# Fitting an antibody to an acidic face of a CYTH protein

How does an antibody grip a surface where carboxylates crowd around hydrophobic side chains and exposed backbone? Every polar group it buries loses water and needs a partner in return. That is the problem posed by our target, a CYTH domain-containing protein from Bacteroidota.

Target sequence: MAKGSNIVHQYFRKEMEGLTILVRVNPIQYTGTEITIQEGGNEMRELEFDEEIFEDLKADGFTASSALEFNLYLNGLV

Starting antibody Fv: VH: QVQLVQSGAEVKKPGASVKVSCKASGYTFTKYSIHWVRQAPGQGLEWMGYINPKNGHTSYHQNFKDRVTMTRDTSISTAYMELSRLRSDDTAVYYCARKSPMRGTPQAMDIWGQGTTVTVSS VL: DIVMSQSPSSLSASVGDRVTITCKSSQSLFGYVKKKNTLAWYQQKPGKSPKLLIYWASSRESGVPDRFSGSGSGTDFTLTISSLQPEDFATYYCQQNYIPTTFGQGTKLEIK

Co-folded model of the target and the binder:
């Protein structure tokens, strides 16, 4: 069994006009959580990733973000 | 040539367990997740959960979380779904299907096993 | 769970007819990581496993006839069969691909 309980998640963000997207990636399980932040409401979706996720996020203009930012939206805004 | 072949039909009594196998061939087993979907007689499709064969990660639908276990053996390219504490309303055809997670196309269940009929009767 | 509401539940049509089946989701299916609507359509004939027709809402799977097309975005999606053939007698399902994934309840298409 992997030591998945000590996983360091990776956090990404992208800002568009009227919309902020936060992504948390579990790099061991290849799972992720997407939060969309906009006027009218925030949404959270879970999805599968593959090993290409980091290249895909970089190519699409996502930049590094923080656990603090992500968790504030995940926990405080629901 | 890409295919998923499932184990044969099963007849079980209430309270028993069933373990269905799903053997992959014609593609790299660890590149696609394996999803399990069941269909009761005359009913629609019900998603049960998935396993990522590369790392063994599973995610189960809440309705099955306490009774289902999904595993795999990468050495023989085979996934397994075990459902315990069977009851009569678990009578269904159980399918495995592969899904491309991110870069692969289609991002959908493009290859399905032939289905395994599980009948639960007293 | 994202609820997928499919309509109609059943319909009868003649060979050559244009048939439209709709699917509505309880939340947007547009994914910003994938940059696609994560919606698929399946055909299932009696006694057979489902067959993928459409993925990403509008992309036709290899080997699927041109008469099948998908459209829509966000929460509203449509499968269209432009000229119904006898072999199109089946049940059709929409599916969203976030986790937990969910299917519509199905549309049974009967050919007159």
């Amino acid at each position: 069994m992997a030591k998945g309980s000590n996983i360091v998640h990776q956090y990404f963000r992208k800002e568009m006009e009227g919309l902020t997207i936060l992504v948390r990636v579990n790099p061991i399980q290849y799972t992720g959580t997407e939060i969309t932040i906009q006027e009218g409401g925030n949404e959270m979706r879970e999805l599968e990733f593959d090993e290409e996720i980091f290249e895909d996020l970089k190519a699409d203009g996502f930049t590094a973000s923080s656990a603090l930012e992500f968790n504030l939206y995940l926990n405080g805004l629901v | 040539q890409v295919q998923l072949v499932q184990s044969g039909a099963e007849v079980k009594k209430p309270g028993a367990s069933v373990k269905v196998s799903c053997k992959a061939s014609g593609y790299t087993f660890t590149k696609y997740s394996i999803h399990w979907v069941r269909q009761a007689p005359g009913q629609g499709l019900e998603w049960m959960g998935y396993i990522n064969p590369k790392n063994g990660h599973t995610s189960y639908h809440q309705n099955f979380k306490d009774r289902v276990t999904m595993t795999r053996d990468t050495s023989i390219s085979t996934a397994y779904m075990e459902l315990s504490r069977l009851r009569s309303d678990d009578t269904a055809v159980y399918y495995c299907a592969r899904k491309s997670p991110m870069r692969g196309t289609p991002q959908a269940m493009d290859i399905w096993g032939q289905g395994t009929t599980v009948t639960v009767s007293s | 769970d994202i609820v997928m509401s499919q309509s109609p539940s059943s319909l009868s049509a003649s060979v050559g007819d244009r048939v439209t089946i709709t699917c509505k989701s309880s939340q947007s299916l547009f994914g910003y990581v994938k940059k696609k609507n994560t919606l698929a359509w399946y055909q299932q004939k009696p006694g057979k496993s489902p067959k993928l027709l459409i993925y990403w809402a509008s992309s036709r799977e290899s080997g699927v006839p041109d008469r099948f097309s998908g459209s829509g975005s966000g929460t509203d999606f449509t499968l269209t069969i432009s000229s119904l053939q006898p072999e199109d007698f089946a049940t059709y399902y929409c599916q969203q691909n976030y986790i937990p994934t969910t299917f519509g309840q199905g549309t049974k298409l009967e050919i007159k």

All structures and outcomes here come from comparing computed models, with nothing measured. Binder residues carry HC or LC, for heavy or light chain, and all others belong to the target. Numbering is sequential along each chain. Each variant is compared with the parent sequence, the best design so far.

## The heavy-chain loops

HC Met102 lies against Phe49, Asp50, Ile53 and Asp56. After HC p.Met102Pro, does binding go down?

No, predicted binding stays level, and the parent sequence stands. Proline keeps Phe49 and Asp50 and trades the two helix residues for Glu48, suggesting that methionine's reach adds little.

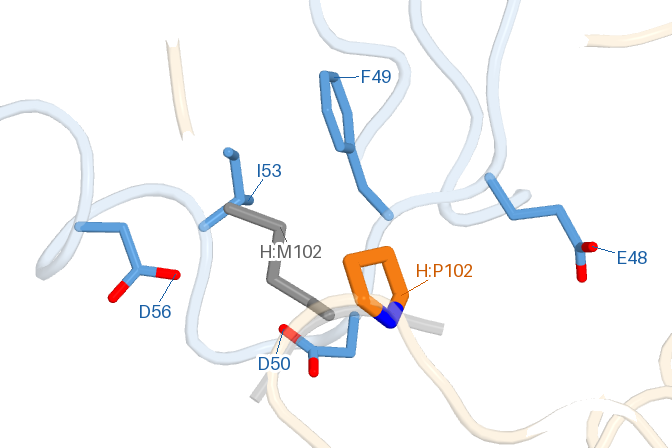
HC p.Met102Pro, with the old side chain gray, the new one orange, and target Glu48, Phe49, Asp50, Ile53 and Asp56 blue. Only one of the repeated predictions is pictured each time, with dashes for its possible hydrogen bonds; the discussion ignores those that don't recur across predictions.

HC His57 rests against Gln29 and Thr31, while the backbone of LC Phe30 hydrogen-bonds to Arg45. Does HC p.His57Leu/LC p.Phe30Gly hurt binding?

Yes, it hurts predicted binding badly, and both edits are dropped. The model cannot place this variant reliably, so we have no new contacts to read and cannot divide the blame.

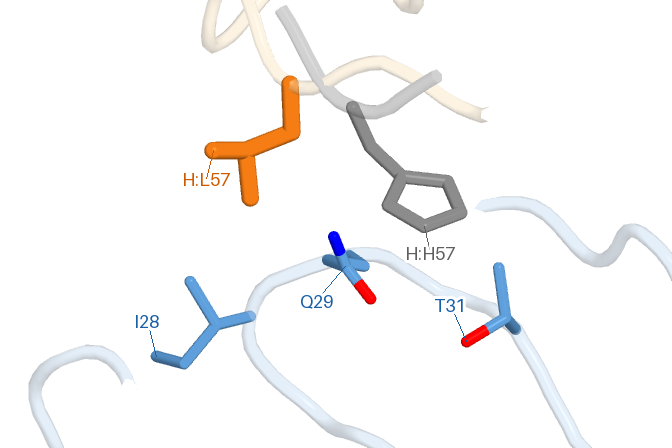
HC p.His57Leu with target Ile28, Gln29 and Thr31.

HC Ser33 hydrogen-bonds to Glu48. HC Arg103 forms salt bridges with Glu52 and Asp56, and its backbone bonds to Asp50. Can you tell me if HC p.Ser33Arg/HC p.Arg103Tyr compromises binding?

Yes, modelled binding is compromised, and neither edit stays. The new arginine pairs with Glu48 and bonds to the backbone of Gln29 and Tyr30, while tyrosine settles against Phe49 and Ile53. Losing the helix salt bridges may outweigh these gains, though either edit could contribute.

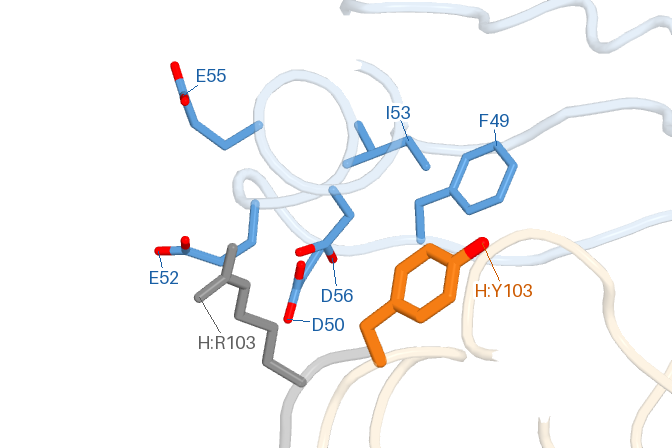
HC p.Arg103Tyr with target Phe49, Asp50, Glu52, Ile53 and Asp56.

Return to HC His57, against Gln29 and Thr31. What happens when the binder carries HC p.His57Asn?

Predicted binding deteriorates, so histidine stays. Asparagine touches only Gln29, and nearby HC Asn55 loses its hydrogen bond to that residue's backbone. The ring plausibly fills this spot and steadies its neighbour.

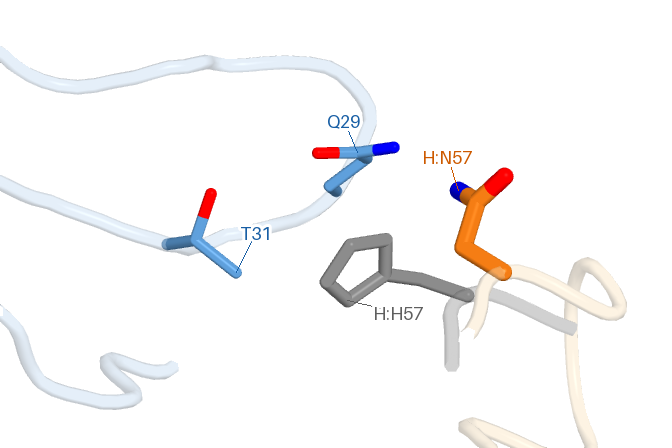
HC p.His57Asn with target Gln29 and Thr31.

HC Met102 still spans Phe49, Asp50, Ile53 and Asp56. After HC p.Met102Tyr, does binding fall?

No, it holds level in the prediction, and the edit is set aside. Tyrosine touches just Phe49 and Ile53. With proline also tolerated, shape seems to matter little here.

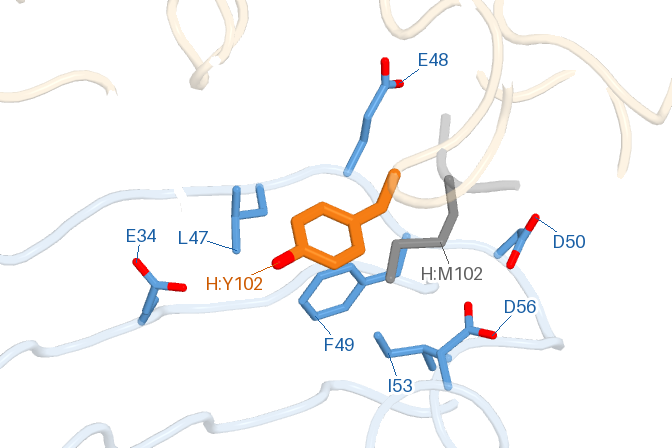
HC p.Met102Tyr with target residues including Phe49, Asp50, Ile53 and Asp56.

## The light chain along a target strand

LC Tyr98, in CDR-L3, leans on Arg45 and Leu47. Does LC p.Tyr98Ile hurt binding?

Yes, computed binding suffers, and the parent sequence stands. Isoleucine keeps Arg45 but loses Leu47, and the backbone bond from LC Tyr32 to Glu34 disappears. It seems to give up contact while offering nothing new.

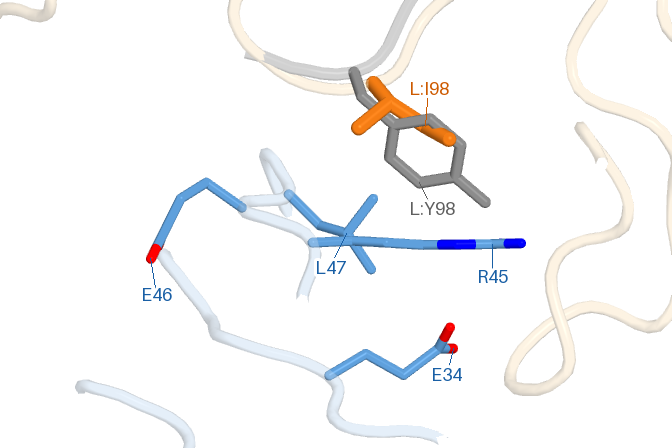
LC p.Tyr98Ile with target Glu34, Arg45, Glu46 and Leu47.

Take the same tyrosine, against Arg45 and Leu47. Would you say LC p.Tyr98Glu compromises binding?

It doesn't; it strengthens predicted binding and enters the parent sequence. Glutamate forms a salt bridge with Arg45, a basic residue on this acidic face, which may explain why it outdoes isoleucine. Contacts also shift elsewhere: LC Gln27 bonds to the backbone of Met44, LC Tyr32 reaches Met16, HC Arg103 pairs with Asp60, and HC Met102 leaves Phe49.

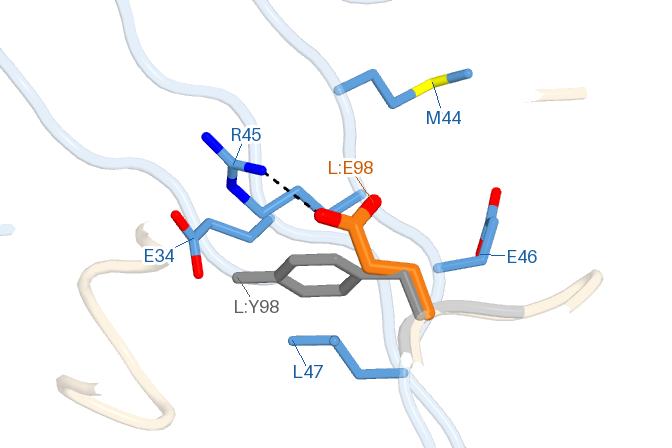
LC p.Tyr98Glu with target Glu34, Met44, Arg45, Glu46 and Leu47.

## The acidic helix and the patch beside it

HC Arg103 now bridges Asp56 and Asp60. What becomes of binding with HC p.Arg103Asp?

It deteriorates sharply in the model, so arginine stays. Both salt bridges vanish, and the new carboxylate sits near Asp56, where like charges presumably repel.

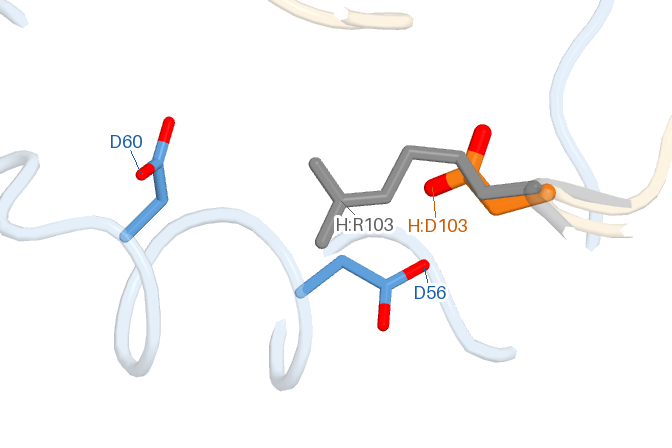
HC p.Arg103Asp with target Asp56 and Asp60.

HC Met102 now touches only Asp50, and LC Gly31 just grazes Glu34 and Arg45. After HC p.Met102Lys/LC p.Gly31Ser, does binding go down?

No, predicted binding goes up instead, and both edits are carried forward. Lysine keeps the Asp50 contact and adds a salt bridge to Glu52, while serine hydrogen-bonds to Glu34. Each gives a carboxylate a partner, but we cannot tell which supplies the gain.

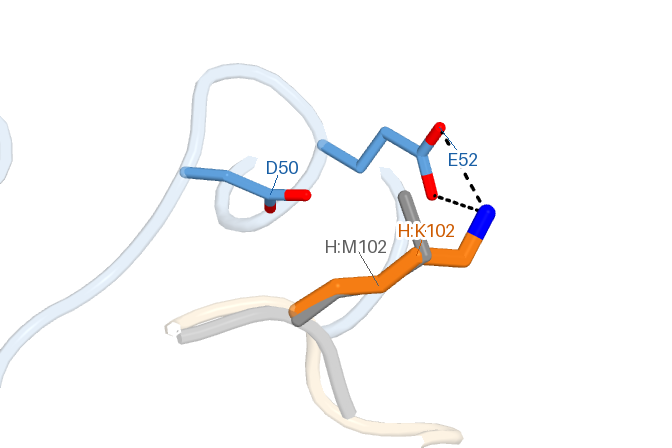
HC p.Met102Lys with target Asp50 and Glu52.

LC Val33 nestles among Val23, Phe49, Leu57 and Glu34, bonding to the last through its backbone. Does LC p.Val33Lys hurt binding?

Yes, the predicted loss is large, and valine stays. Lysine finds no lasting contact, and HC Arg103 loses Asp56, although HC Lys102 picks it up. This mostly hydrophobic patch probably cannot accommodate a charge, however acidic its surroundings.

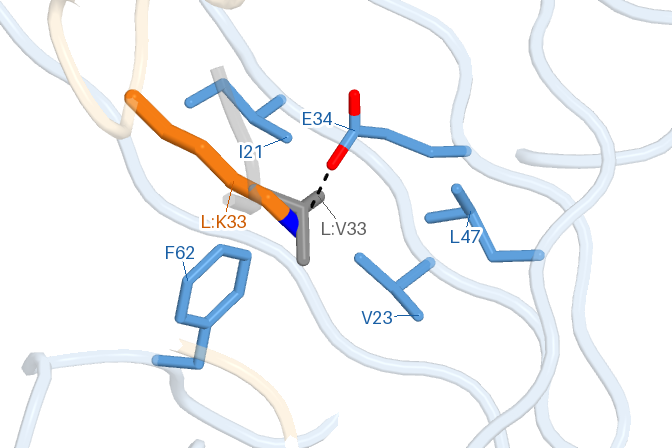
LC p.Val33Lys, with the old binder laid onto the new pose, beside target Ile21, Val23, Glu34, Leu47 and Phe62.

Consider HC Arg103 again, paired with Asp56 and Asp60. Can you tell me if HC p.Arg103Tyr alone compromises binding?

Yes, modelled binding is severely compromised, and the edit is dropped. Tyrosine lies along Ile53, Asp56, Leu57 and Asp60 and hydrogen-bonds to Asp60, while LC Val33 loses Val23 and Leu57. Broader contact apparently cannot repay the missing charge and the disturbed packing.

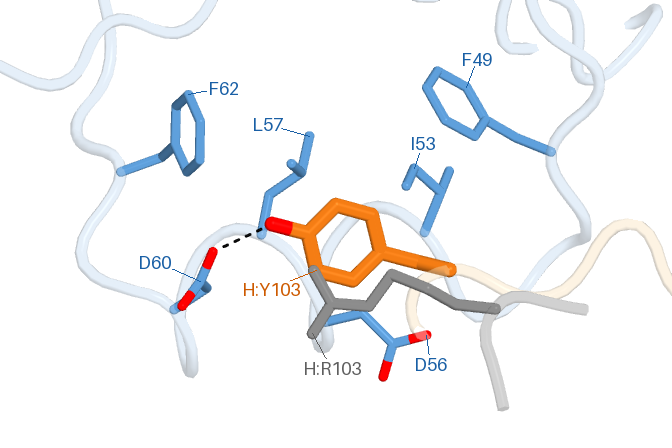
HC p.Arg103Tyr with target residues including Ile53, Asp56, Leu57 and Asp60.

## In and around the light-chain contacts

LC Thr101 has no persistent contact with the target. What happens to binding with LC p.Thr101Ser?

It is predicted to stay level, and threonine is retained. Serine also stays clear of the target. LC Glu98 exchanges its Arg45 salt bridge for contacts with Leu47 and the Glu48 backbone, so that bridge may be replaceable.

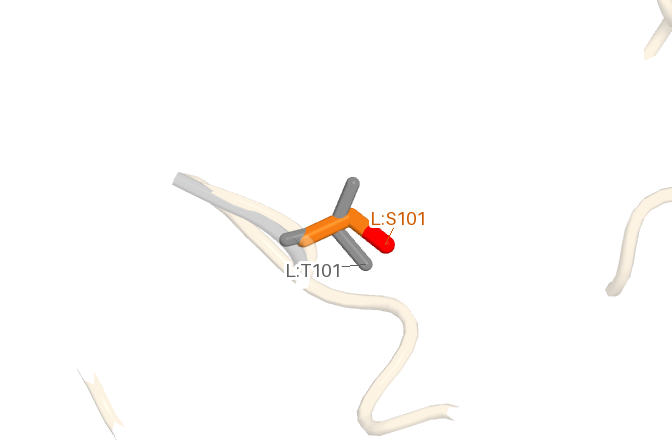
LC p.Thr101Ser, with no target residue near enough to draw.

LC Tyr32 covers Met16, Leu19, Ile21 and Thr36, and its backbone bonds to Glu34. After LC p.Tyr32Phe, does binding drop?

No, computed binding stays level, and the parent sequence is unchanged. Phenylalanine makes the same contacts, suggesting that the hydroxyl is dispensable.

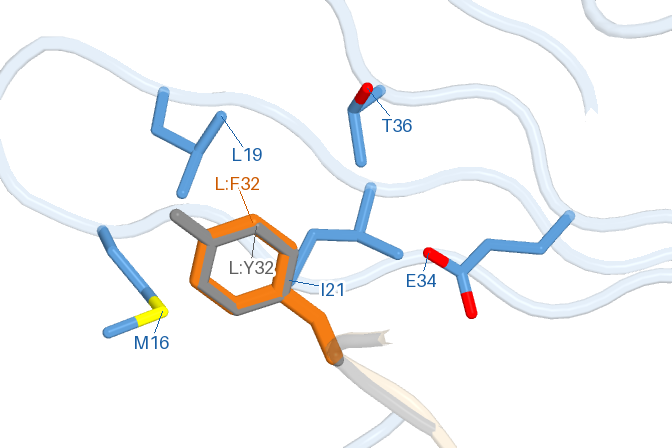
LC p.Tyr32Phe with target Met16, Leu19, Ile21, Glu34 and Thr36.

LC Val33 sits among Val23, Glu34, Phe49 and Leu57, while LC Ile99 lies against Glu46, bonded backbone to backbone. Does LC p.Val33Leu/LC p.Ile99Ser hurt binding?

Yes, it greatly hurts predicted binding, and neither edit is kept. Leucine trades Leu57 for Leu47, serine preserves the Glu46 contacts, and LC Lys35 no longer nestles against Asp60. These modest shifts do not explain so large a loss or single out either edit.

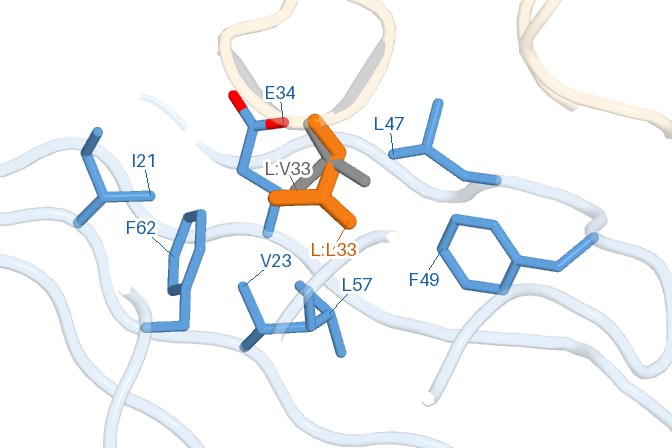
LC p.Val33Leu with target residues including Val23, Glu34, Leu47, Phe49 and Leu57.

LC Thr38, in CDR-L1, holds no stable contact with the target. Would you say LC p.Thr38Leu compromises binding?

It doesn't; predicted binding strengthens, and the edit is kept. Leucine only brushes Leu47, while HC Arg103 gains a hydrogen bond to the Asp56 backbone. The effect may be indirect, through loop positioning, but the contacts leave that open.

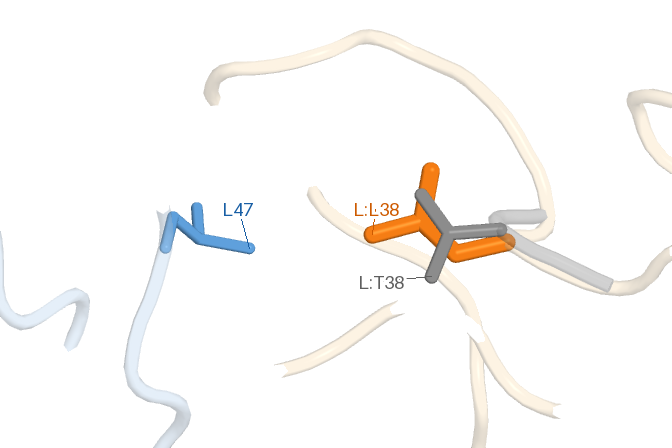
LC p.Thr38Leu with target Leu47.

## The whole interface

The best design carries HC p.Met102Lys/LC p.Gly31Ser/LC p.Thr38Leu/LC p.Tyr98Glu. It ranks far above the start in predicted binding, and its interface is modelled with confidence.

Its sequence: VH: QVQLVQSGAEVKKPGASVKVSCKASGYTFTKYSIHWVRQAPGQGLEWMGYINPKNGHTSYHQNFKDRVTMTRDTSISTAYMELSRLRSDDTAVYYCARKSPKRGTPQAMDIWGQGTTVTVSS VL: DIVMSQSPSSLSASVGDRVTITCKSSQSLFSYVKKKNLLAWYQQKPGKSPKLLIYWASSRESGVPDRFSGSGSGTDFTLTISSLQPEDFATYYCQQNEIPTTFGQGTKLEIK

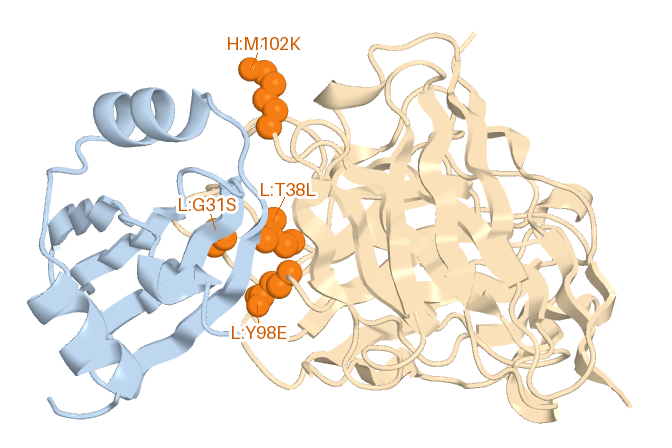
The final complex, with the target pale blue, the binder pale orange, and side chains that differ from the start as orange spheres.

So what does this target want? The predictions favor arginine at HC 103, facing Asp56 and Asp60, and a compact hydrophobic valine at LC 33. They also favor histidine at HC 57, glutamate at LC 98 near Arg45, leucine at LC 38 and, as a pair, lysine at HC 102 with serine at LC 31. Either tyrosine or phenylalanine serves at LC 32. The best model also retains HC Ser33, HC His35 and HC Lys99 around Glu48, and light-chain backbone bonds to Glu34, Arg45 and Glu46, although no variant isolates their worth.

The predictions disfavor aspartate or tyrosine at HC 103, lysine at LC 33, asparagine at HC 57 and isoleucine at LC 98. They favor matching the chemistry patch by patch: positive toward the acidic helix, negative beside Arg45, and nonpolar against Val23, Phe49 and Leu57.